User: What is the target, and where does the binder sit?

Expert: The target is a teleost fish protein with a cytosolic fatty-acid binding domain. The binder, a nanobody, sits where a helix and its following loop lie near strands and their turns. All structures and outcomes here are computed, and none comes from an experiment.

User: These are the sequences, each numbered sequentially rather than by an antibody scheme.

Target: MGGGEGCEYLNRVRSPRTLLCPACLGTAQALSSPSLVLHSQHTMAFSGKWETESQEGYEEFCKLLGIPDDIIEKGRNYKLITEVVQNGEEFTWTQVYPTNKTVSNKFVIGQECDMETIGGKKFKATVTMEGGKLSTSFPKYHHTSEISGGKLIEISTTGSVVLKRTSKKI

Starting nanobody: QVQLVESGGGLVQPGRSLRLSCAASGYTEDIYQMAWYRQAPGKQRELVASILVDIFEYYADSVKGRFTISRDNGKNTVYLQMNSLKPEDTAVYYCNVNPNDYWGQGTQVTVSS

Predicted structure:
Amino acid sequence: MGGGEGCEYLNRVRSPRTLLCPACLGTAQALSSPSLVLHSQHTMAFSGKWETESQEGYEEFCKLLGIPDDIIEKGRNYKLITEVVQNGEEFTWTQVYPTNKTVSNKFVIGQECDMETIGGKKFKATVTMEGGKLSTSFPKYHHTSEISGGKLIEISTTGSVVLKRTSKKI
Amino acid sequence: QVQLVESGGGLVQPGRSLRLSCAASGYTEDIYQMAWYRQAPGKQRELVASILVDIFEYYADSVKGRFTISRDNGKNTVYLQMNSLKPEDTAVYYCNVNPNDYWGQGTQVTVSS
């Protein structure tokens, strides 16, 4: 289950069905080339409906926010649904949380976009892609997404804490 | 020397608002997380609100929709806007920052008619 955005979702839901997912993607270092051979070969690679099957570092990431253990446990077993529509370098990235709450972010590789967390926090981000891997960075926070072994692998890093979420295509 | 200075506490009537501030000084590392905790008499200290990397926010159920945490980007100052205060919000409020788990001395908030 995702990073700090997922922990923020726990804050927005009064139900015991709490959820975690990072939505931030991109980096300020736009190394994306117009090379159609290397970076755009996966123009639809992220498209699909993805269901979380495992996560590592969830508890440590939530604890970084100071979230109490009982709230952390309530969110441990949620299986986030991530729906991605990729058209070349244009992405619509939708996360579906319990109670049918959703957040949807549209971004274009290399362009600064307005984004929103499930908690309603608005921010600006630039997503880059290199070698089929999406990246975004902020002070002290880094996120990547890639397709590996037919699964969506998301990694959120802040300080020494790493949250990894693995999702299967459904 | 790292110092955390809270301000903005006081005595207010129910339904009123207060804004707490916590300024951190003497830090040589980038602060990635700032939080407000509170401790009422006879109770354990509890997390009220937290902000991580200026993006992720968390609020205790008891304050959701009434309190807002914010951080002045580029300054090591965190704020807690407390609206619609209730008597059960009465506590000493503490600022906490990470890395290194520094704590302020606390500021008293009393909500009473």
């Amino acid at each position: 289950m995702g990073g700090g955005e997922g922990c923020e979702y726990l804050n927005r839901v009064r139900s015991p069905r709490t959820l975690l997912c990072p939505a931030c993607l991109g980096t300020a270092q736009a190394l994306s080339s117009p090379s159609l051979v290397l970076h755009s070969q996966h123009t639809m690679a992220f498209s699909g409906k993805w269901e979380t099957e495992s996560q590592e570092g969830y508890e440590e990431f939530c604890k970084l926010l100071g979230i109490p253990d009982d709230i952390i446990e309530k969110g441990r077993n949620y299986k986030l649904i991530t729906e991605v529509v990729q058209n070349g370098e244009e992405f619509t990235w939708t996360q579906v949380y319990p109670t049918n709450k959703t957040v949807s972010n549209k971004f274009v590789i290399g362009q600064e976009c307005d984004m929103e967390t499930i908690g309603g926090k608005k921010f600006k981000a630039t997503v880059t892609m290199e070698g089929g891997k999406l990246s975004t960075s902020f002070p002290k926070y880094h996120h990547t997404s890639e397709i590996s072994g037919g699964k969506l692998i998301e990694i959120s890093t802040t300080g020494s804490v790493v949250l990894k979420r693995t999702s299967k295509k459904i | 020397q790292v110092q955390l200075v809270e301000s903005g506490g006081g005595l207010v009537q129910p339904g009123r608002s207060l804004r707490l501030s916590c300024a951190a000084s003497g830090y040589t590392e980038d602060i990635y997380q700032m939080a407000w905790y509170r401790q009422a008499p006879g109770k354990q200290r509890e997390l009220v609100a937290s902000i991580l990397v200026d993006i992720f926010e968390y609020y205790a159920d008891s304050v959701k929709g009434r309190f807002t945490i914010s951080r002045d980007n580029g300054k090591n100052t965190v704020y807690l806007q407390m609206n619609s205060l209730k008597p059960e919000d009465t506590a000493v409020y503490y600022c906490n920052v990470n890395p290194n788990d520094y704590w302020g001395q606390g500021t008293q908030v009393t909500v009473s008619s």

The starting design is the first reference, and any variant that improves on the reference replaces it. What does I55G do in the binder's CDR2?

Expert: I55 rests against the target's F138. The mutation is predicted to be very damaging, and no reliable bound arrangement emerges. Glycine probably gives up a useful hydrophobic contact while loosening the loop.

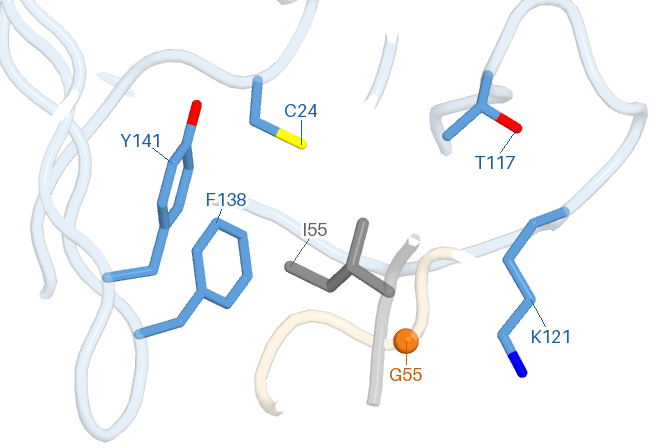
I55G near the target's F138 and Y141, with the old side chain gray, the new one orange and target residues blue, as in all close-ups. In every panel, a dashed line is a polar contact in that particular model; some don't hold up in repeat predictions, and the text doesn't count them.

User: And I55A, at the same contact with F138?

Expert: The calculation strongly disfavors it, again without a dependable pose. Alanine is less flexible than glycine, so the loss of isoleucine's bulk is the likelier explanation for both.

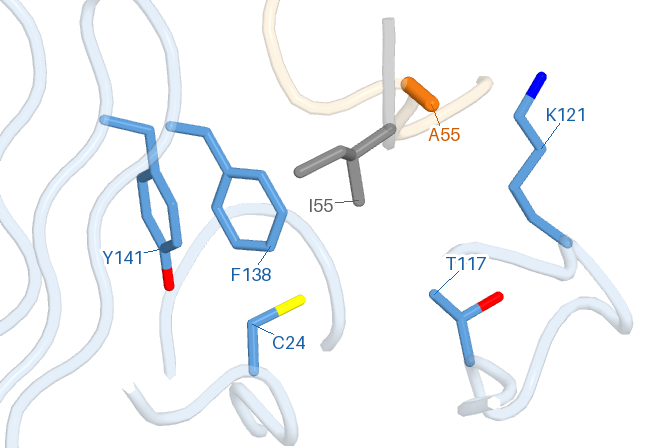
I55A beside the target's F138 and Y141.

User: What about V53F with Y58K?

Expert: In CDR2, V53 touches the target's K140 and Y141, and Y58 lies against its I67 and P68. The pair is expected to hurt greatly and yields no trustworthy complex. Phenylalanine may crowd its site, or lysine may suit a nonpolar patch poorly; the effects cannot be separated.

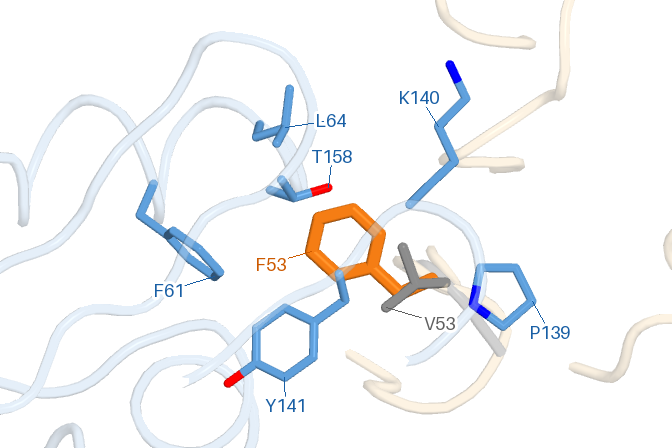
V53F near the target's K140 and Y141.

User: How does S50F fare?

Expert: S50, also in CDR2, touches the target's L65 and hydrogen-bonds to its backbone. This variant is expected to reduce affinity sharply, with no convincing placement of the binder. Phenylalanine lacks the hydroxyl and is probably too large here.

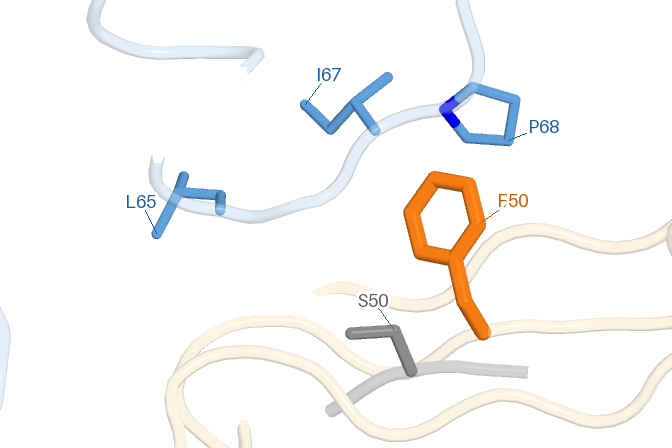
S50F with the target's L65, I67 and P68.

User: What happens with N100S in CDR3?

Expert: N100 has no consistent contact with the target. The mutation is predicted to be advantageous and joins the reference. Serine makes no lasting contact either, but the binder's neighboring P99 now meets the target's L64, suggesting an indirect effect on the loop's shape.

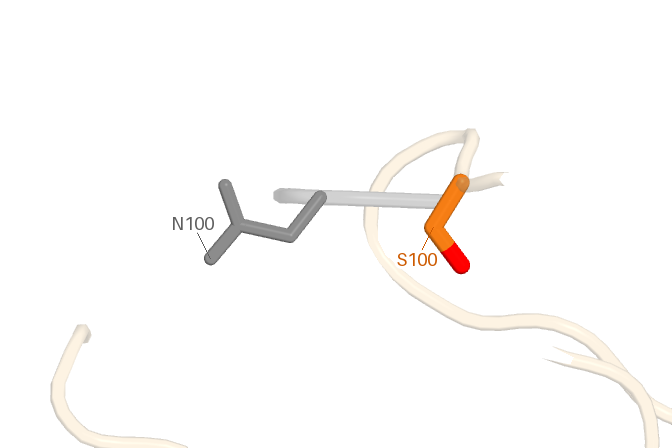
N100S, with no target residue close enough to draw.

User: And D30I in CDR1?

Expert: D30 lies against the target's K140. The calculation disfavors the change. Isoleucine still touches K140, and as the binder shifts, its Q33 reaches L65 and its D54 forms a salt bridge with K140, but its P99 leaves L64. That loss, or removing a negative charge beside lysine, may outweigh the gains.

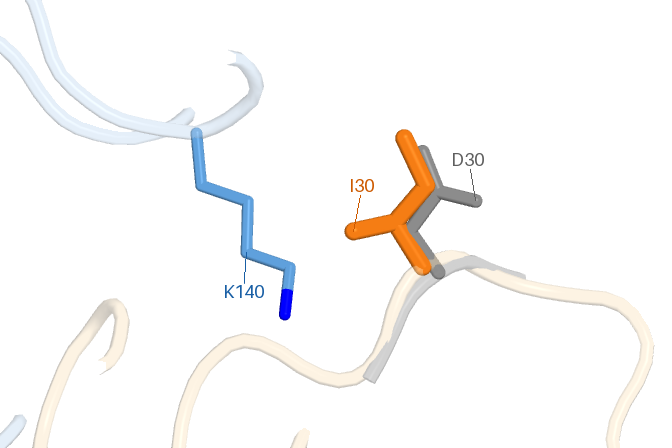
D30I next to the target's K140.

User: What does S50T do?

Expert: S50 supplies the hydrogen bond to the target's L65 backbone, and replacing it with threonine is expected to hurt. The bond survives, but the pose moves: the binder's Q33 meets L65, and its framework residue L47 trades G66 for I67. Even an extra methyl group may be awkward here.

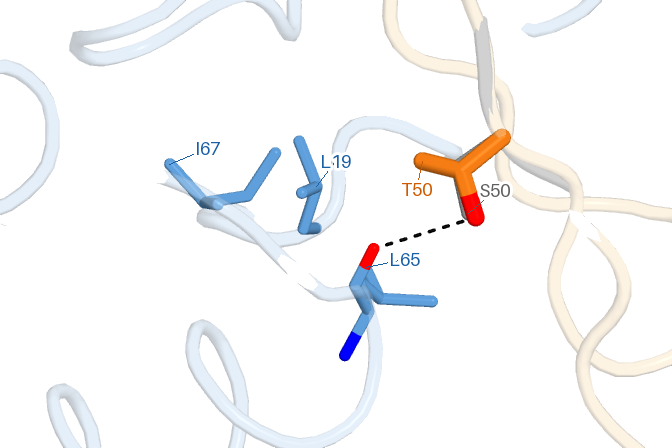
S50T near the target's L65 and I67.

User: What about F56M with E57M in CDR2?

Expert: F56 sits against the target's F61 and Y141, while E57 forms a salt bridge with its K121. Together the mutations are predicted to be severely damaging, leaving no credible pose. Methionine offers neither an aromatic ring nor a charge, and either loss could be responsible.

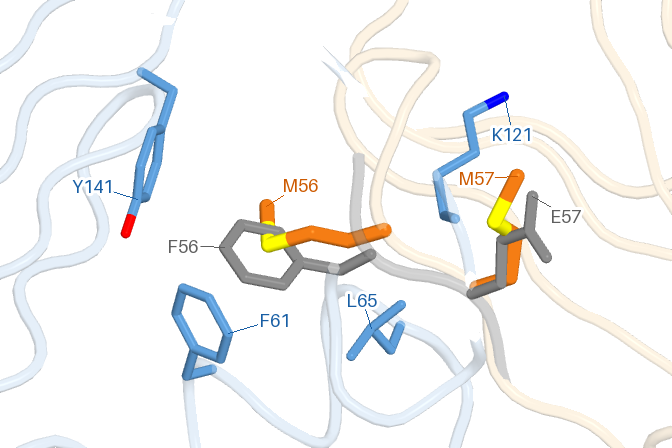
F56M and E57M with the target's F61, K121 and Y141.

User: And V53H with F56D?

Expert: V53 contacts the target's K140 and Y141, and F56 its F61 and Y141. This variant is heavily disfavored by the calculation, and its placement is unresolved. Aspartate among aromatic rings is plausibly costly, though the larger, polar histidine could contribute too.

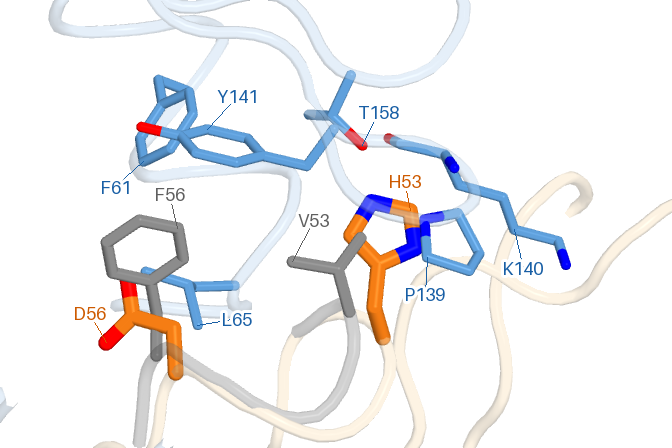
V53H and F56D near the target's F61, K140 and Y141.

User: How do Y32R and Y58I fare together?

Expert: Y32, in CDR1, touches the target's L64 and K140, and Y58 currently touches its I67. The combination is expected to reduce affinity. In a shifted pose, R32 keeps L64 and hydrogen-bonds to T158, while I58 moves to L65. The binder's Q33 and F56 gain L65 and T117 respectively, but its D30 loses K140 and its L47 loses G66. Arginine's charge near K140 or the missing ring at 58 could be the cause.

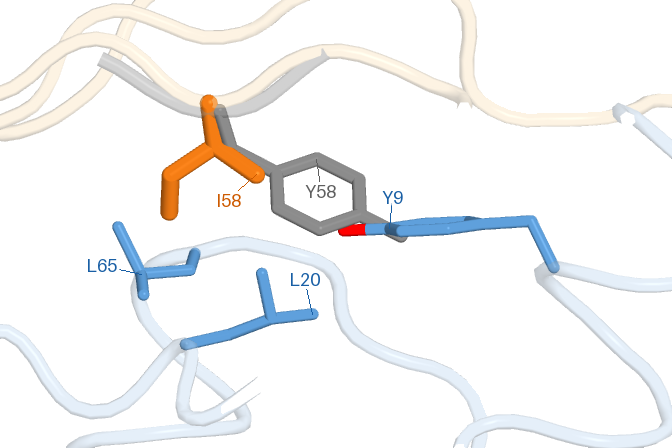
Y58I with the target's Y9, L20 and L65.

User: What about Y32L with I51N?

Expert: Y32 lies against the target's L64 and K140, whereas I51, in CDR2, only grazes its K121. The pair is predicted to be highly advantageous, and both mutations enter the reference. L32 keeps the K140 contact, and N51 remains marginal. The binder resettles, with its E29 backbone hydrogen-bonding to K140, its Q33 meeting L65 and its D30 leaving K140. The smaller leucine may let CDR1 approach more closely, but neither mutation can be credited alone.

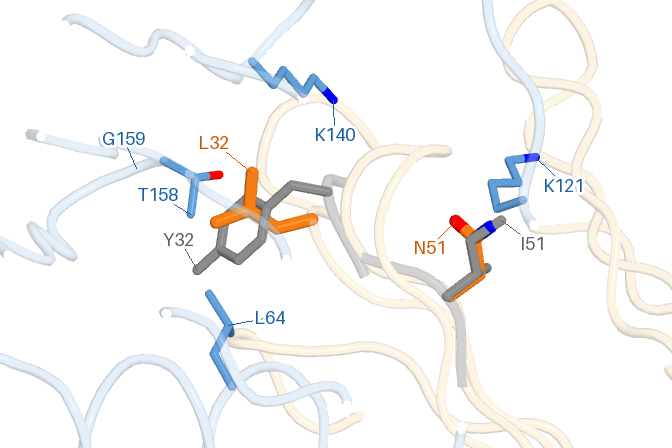
Y32L and I51N with the target's L64, K121 and K140.

User: What does V53I do?

Expert: V53 nestles against the target's K140 and Y141. Isoleucine is expected to hurt. It touches the same residues, so the contacts do not explain the result. Limited room would fit this variant and those carrying phenylalanine or histidine here.

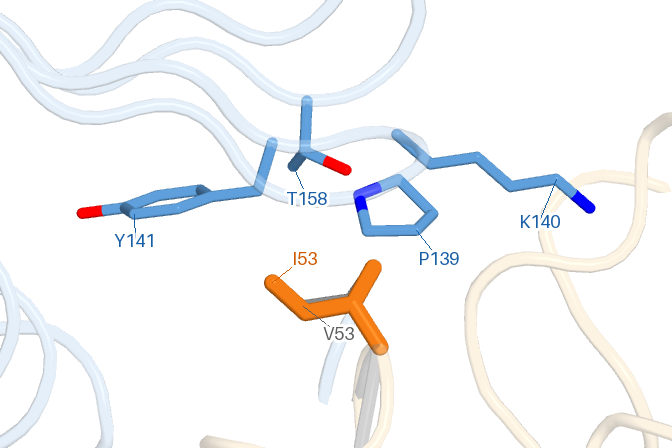
V53I beside the target's K140 and Y141.

User: And Q33N in CDR1?

Expert: Q33 now touches the target's L65 and hydrogen-bonds to its backbone. The mutation is expected to enhance affinity and is carried forward. N33 bonds to the L64 backbone instead and touches both leucines. With the accompanying shift, the binder's L32 reaches L64, and its N98 in CDR3 hydrogen-bonds to the K63 and L64 backbones. The shorter amide seems to draw both loops toward the helix.

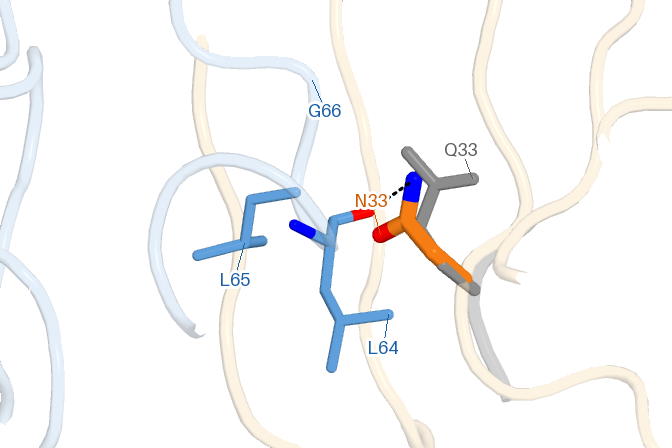
Q33N with the target's L64, L65 and G66.

User: How does S50G fare?

Expert: S50 still hydrogen-bonds to the target's L65 backbone. The calculation strongly disfavors glycine, which makes no stable contact. The binder shifts: its Y58 bonds to L65 and its D30 returns to K140, but E29 and I31 lose their backbone bonds to K140, and N33 its bond to L64. Considering phenylalanine and threonine too, this position appears to need both a hydroxyl and a small size.

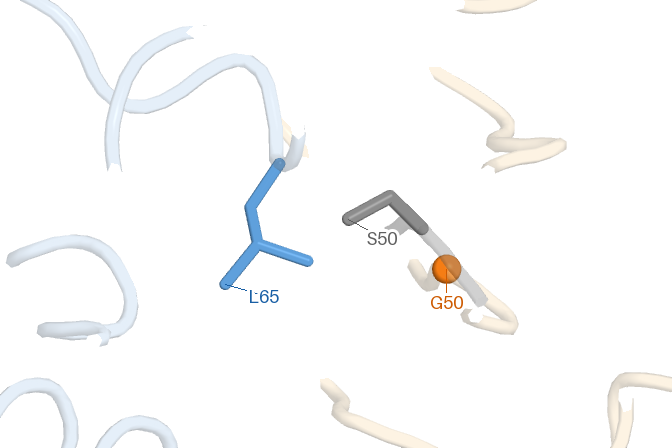
S50G next to the target's L65.

User: What about L32P?

Expert: L32 contacts the target's L64 and K140. Proline is predicted to be very damaging and merely brushes T158. The binder's D30 regains K140, but the bonds from its E29 and I31 to K140 and from its N98 to K63 disappear. Proline's constrained backbone probably distorts CDR1, on top of the loss of leucine's contacts.

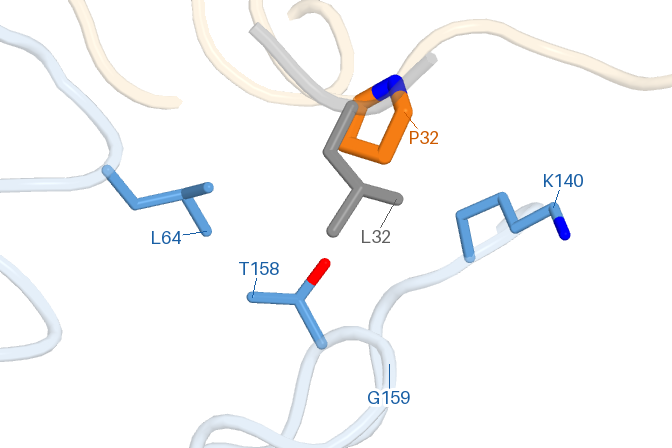
L32P near the target's L64, K140 and T158.

User: And N33R?

Expert: N33 touches the target's L64 and L65 and bonds to the L64 backbone. A large drop in affinity is expected. Arginine hydrogen-bonds to both leucine backbones, but the pose changes. Although the binder's D30 meets K140, its L32 leaves L64, its E29 loses the bond to K140, and its N98 loses the bond to K63. As with glutamine, a longer side chain may hold the loops away.

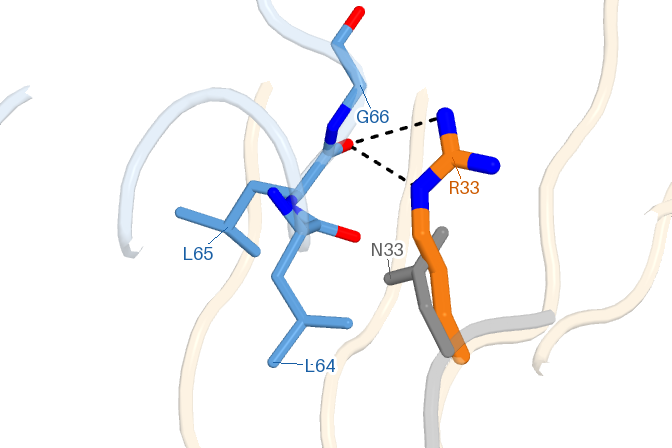
N33R with the target's L64, L65 and G66.

User: What does Y58N do?

Expert: Y58 covers the target's I67 and P68. The mutation is expected to hurt considerably. Asparagine scarcely reaches I67, the binder moves, and its N98 loses the bond to K63. A broad ring seems suited to this nonpolar patch, consistent with the paired variants carrying lysine or isoleucine here.

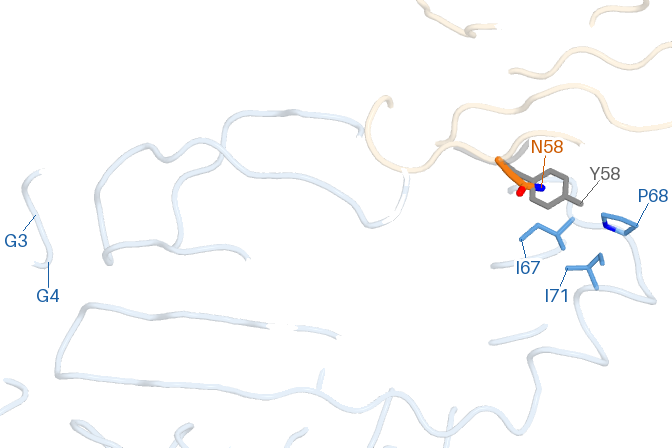
Y58N near the target's I67, P68 and I71.

User: Which design is best overall?

Expert: The reference carrying Y32L, Q33N, I51N and N100S is favored over the start by a wide margin, and its interface is predicted with confidence.

Its sequence is: QVQLVESGGGLVQPGRSLRLSCAASGYTEDILNMAWYRQAPGKQRELVASNLVDIFEYYADSVKGRFTISRDNGKNTVYLQMNSLKPEDTAVYYCNVNPSDYWGQGTQVTVSS

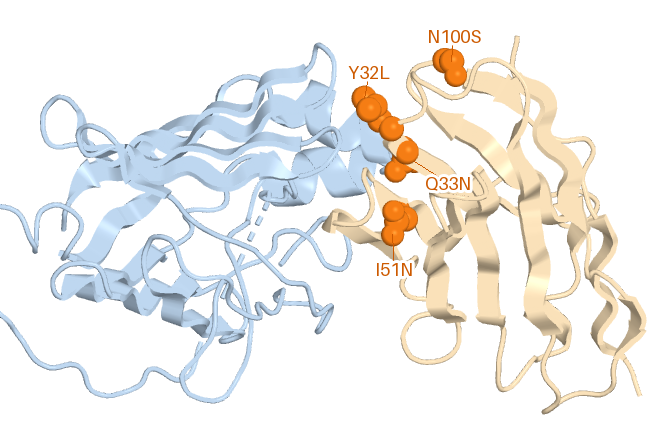
The whole final complex, with the target pale blue, the binder pale orange and side chains that differ from the start as orange spheres.

User: What does this target want from a binder?

Expert: The predictions favor a hydrophobic CDR2 face. Binder residues L52 and F56 cover the target's F61 and L65, with F56 also reaching Y141. I55 supplies bulk against F138 and Y141, compact V53 fits by K140, and aromatic Y58 covers I67 and P68. Acidic D54 and E57 pair with K121. L52 and D54 are never varied, and F56 and E57 change only in pairs, so their individual importance is less certain.

Short polar side chains are favored along the target's backbone from K63 to L65: serine at binder position 50 and asparagine at 33, supported by N98. In CDR1, L32 touches L64 and K140 while the E29 and I31 backbones bond to K140. Serine is preferred to asparagine at 100, apparently indirectly.

The predictions argue against shrinking 55, enlarging 53, lengthening 33, placing proline at 32, or giving up the serine at 50 or the ring at 58. They also suggest that a new hydrogen bond is a poor trade when it displaces the contacts around it.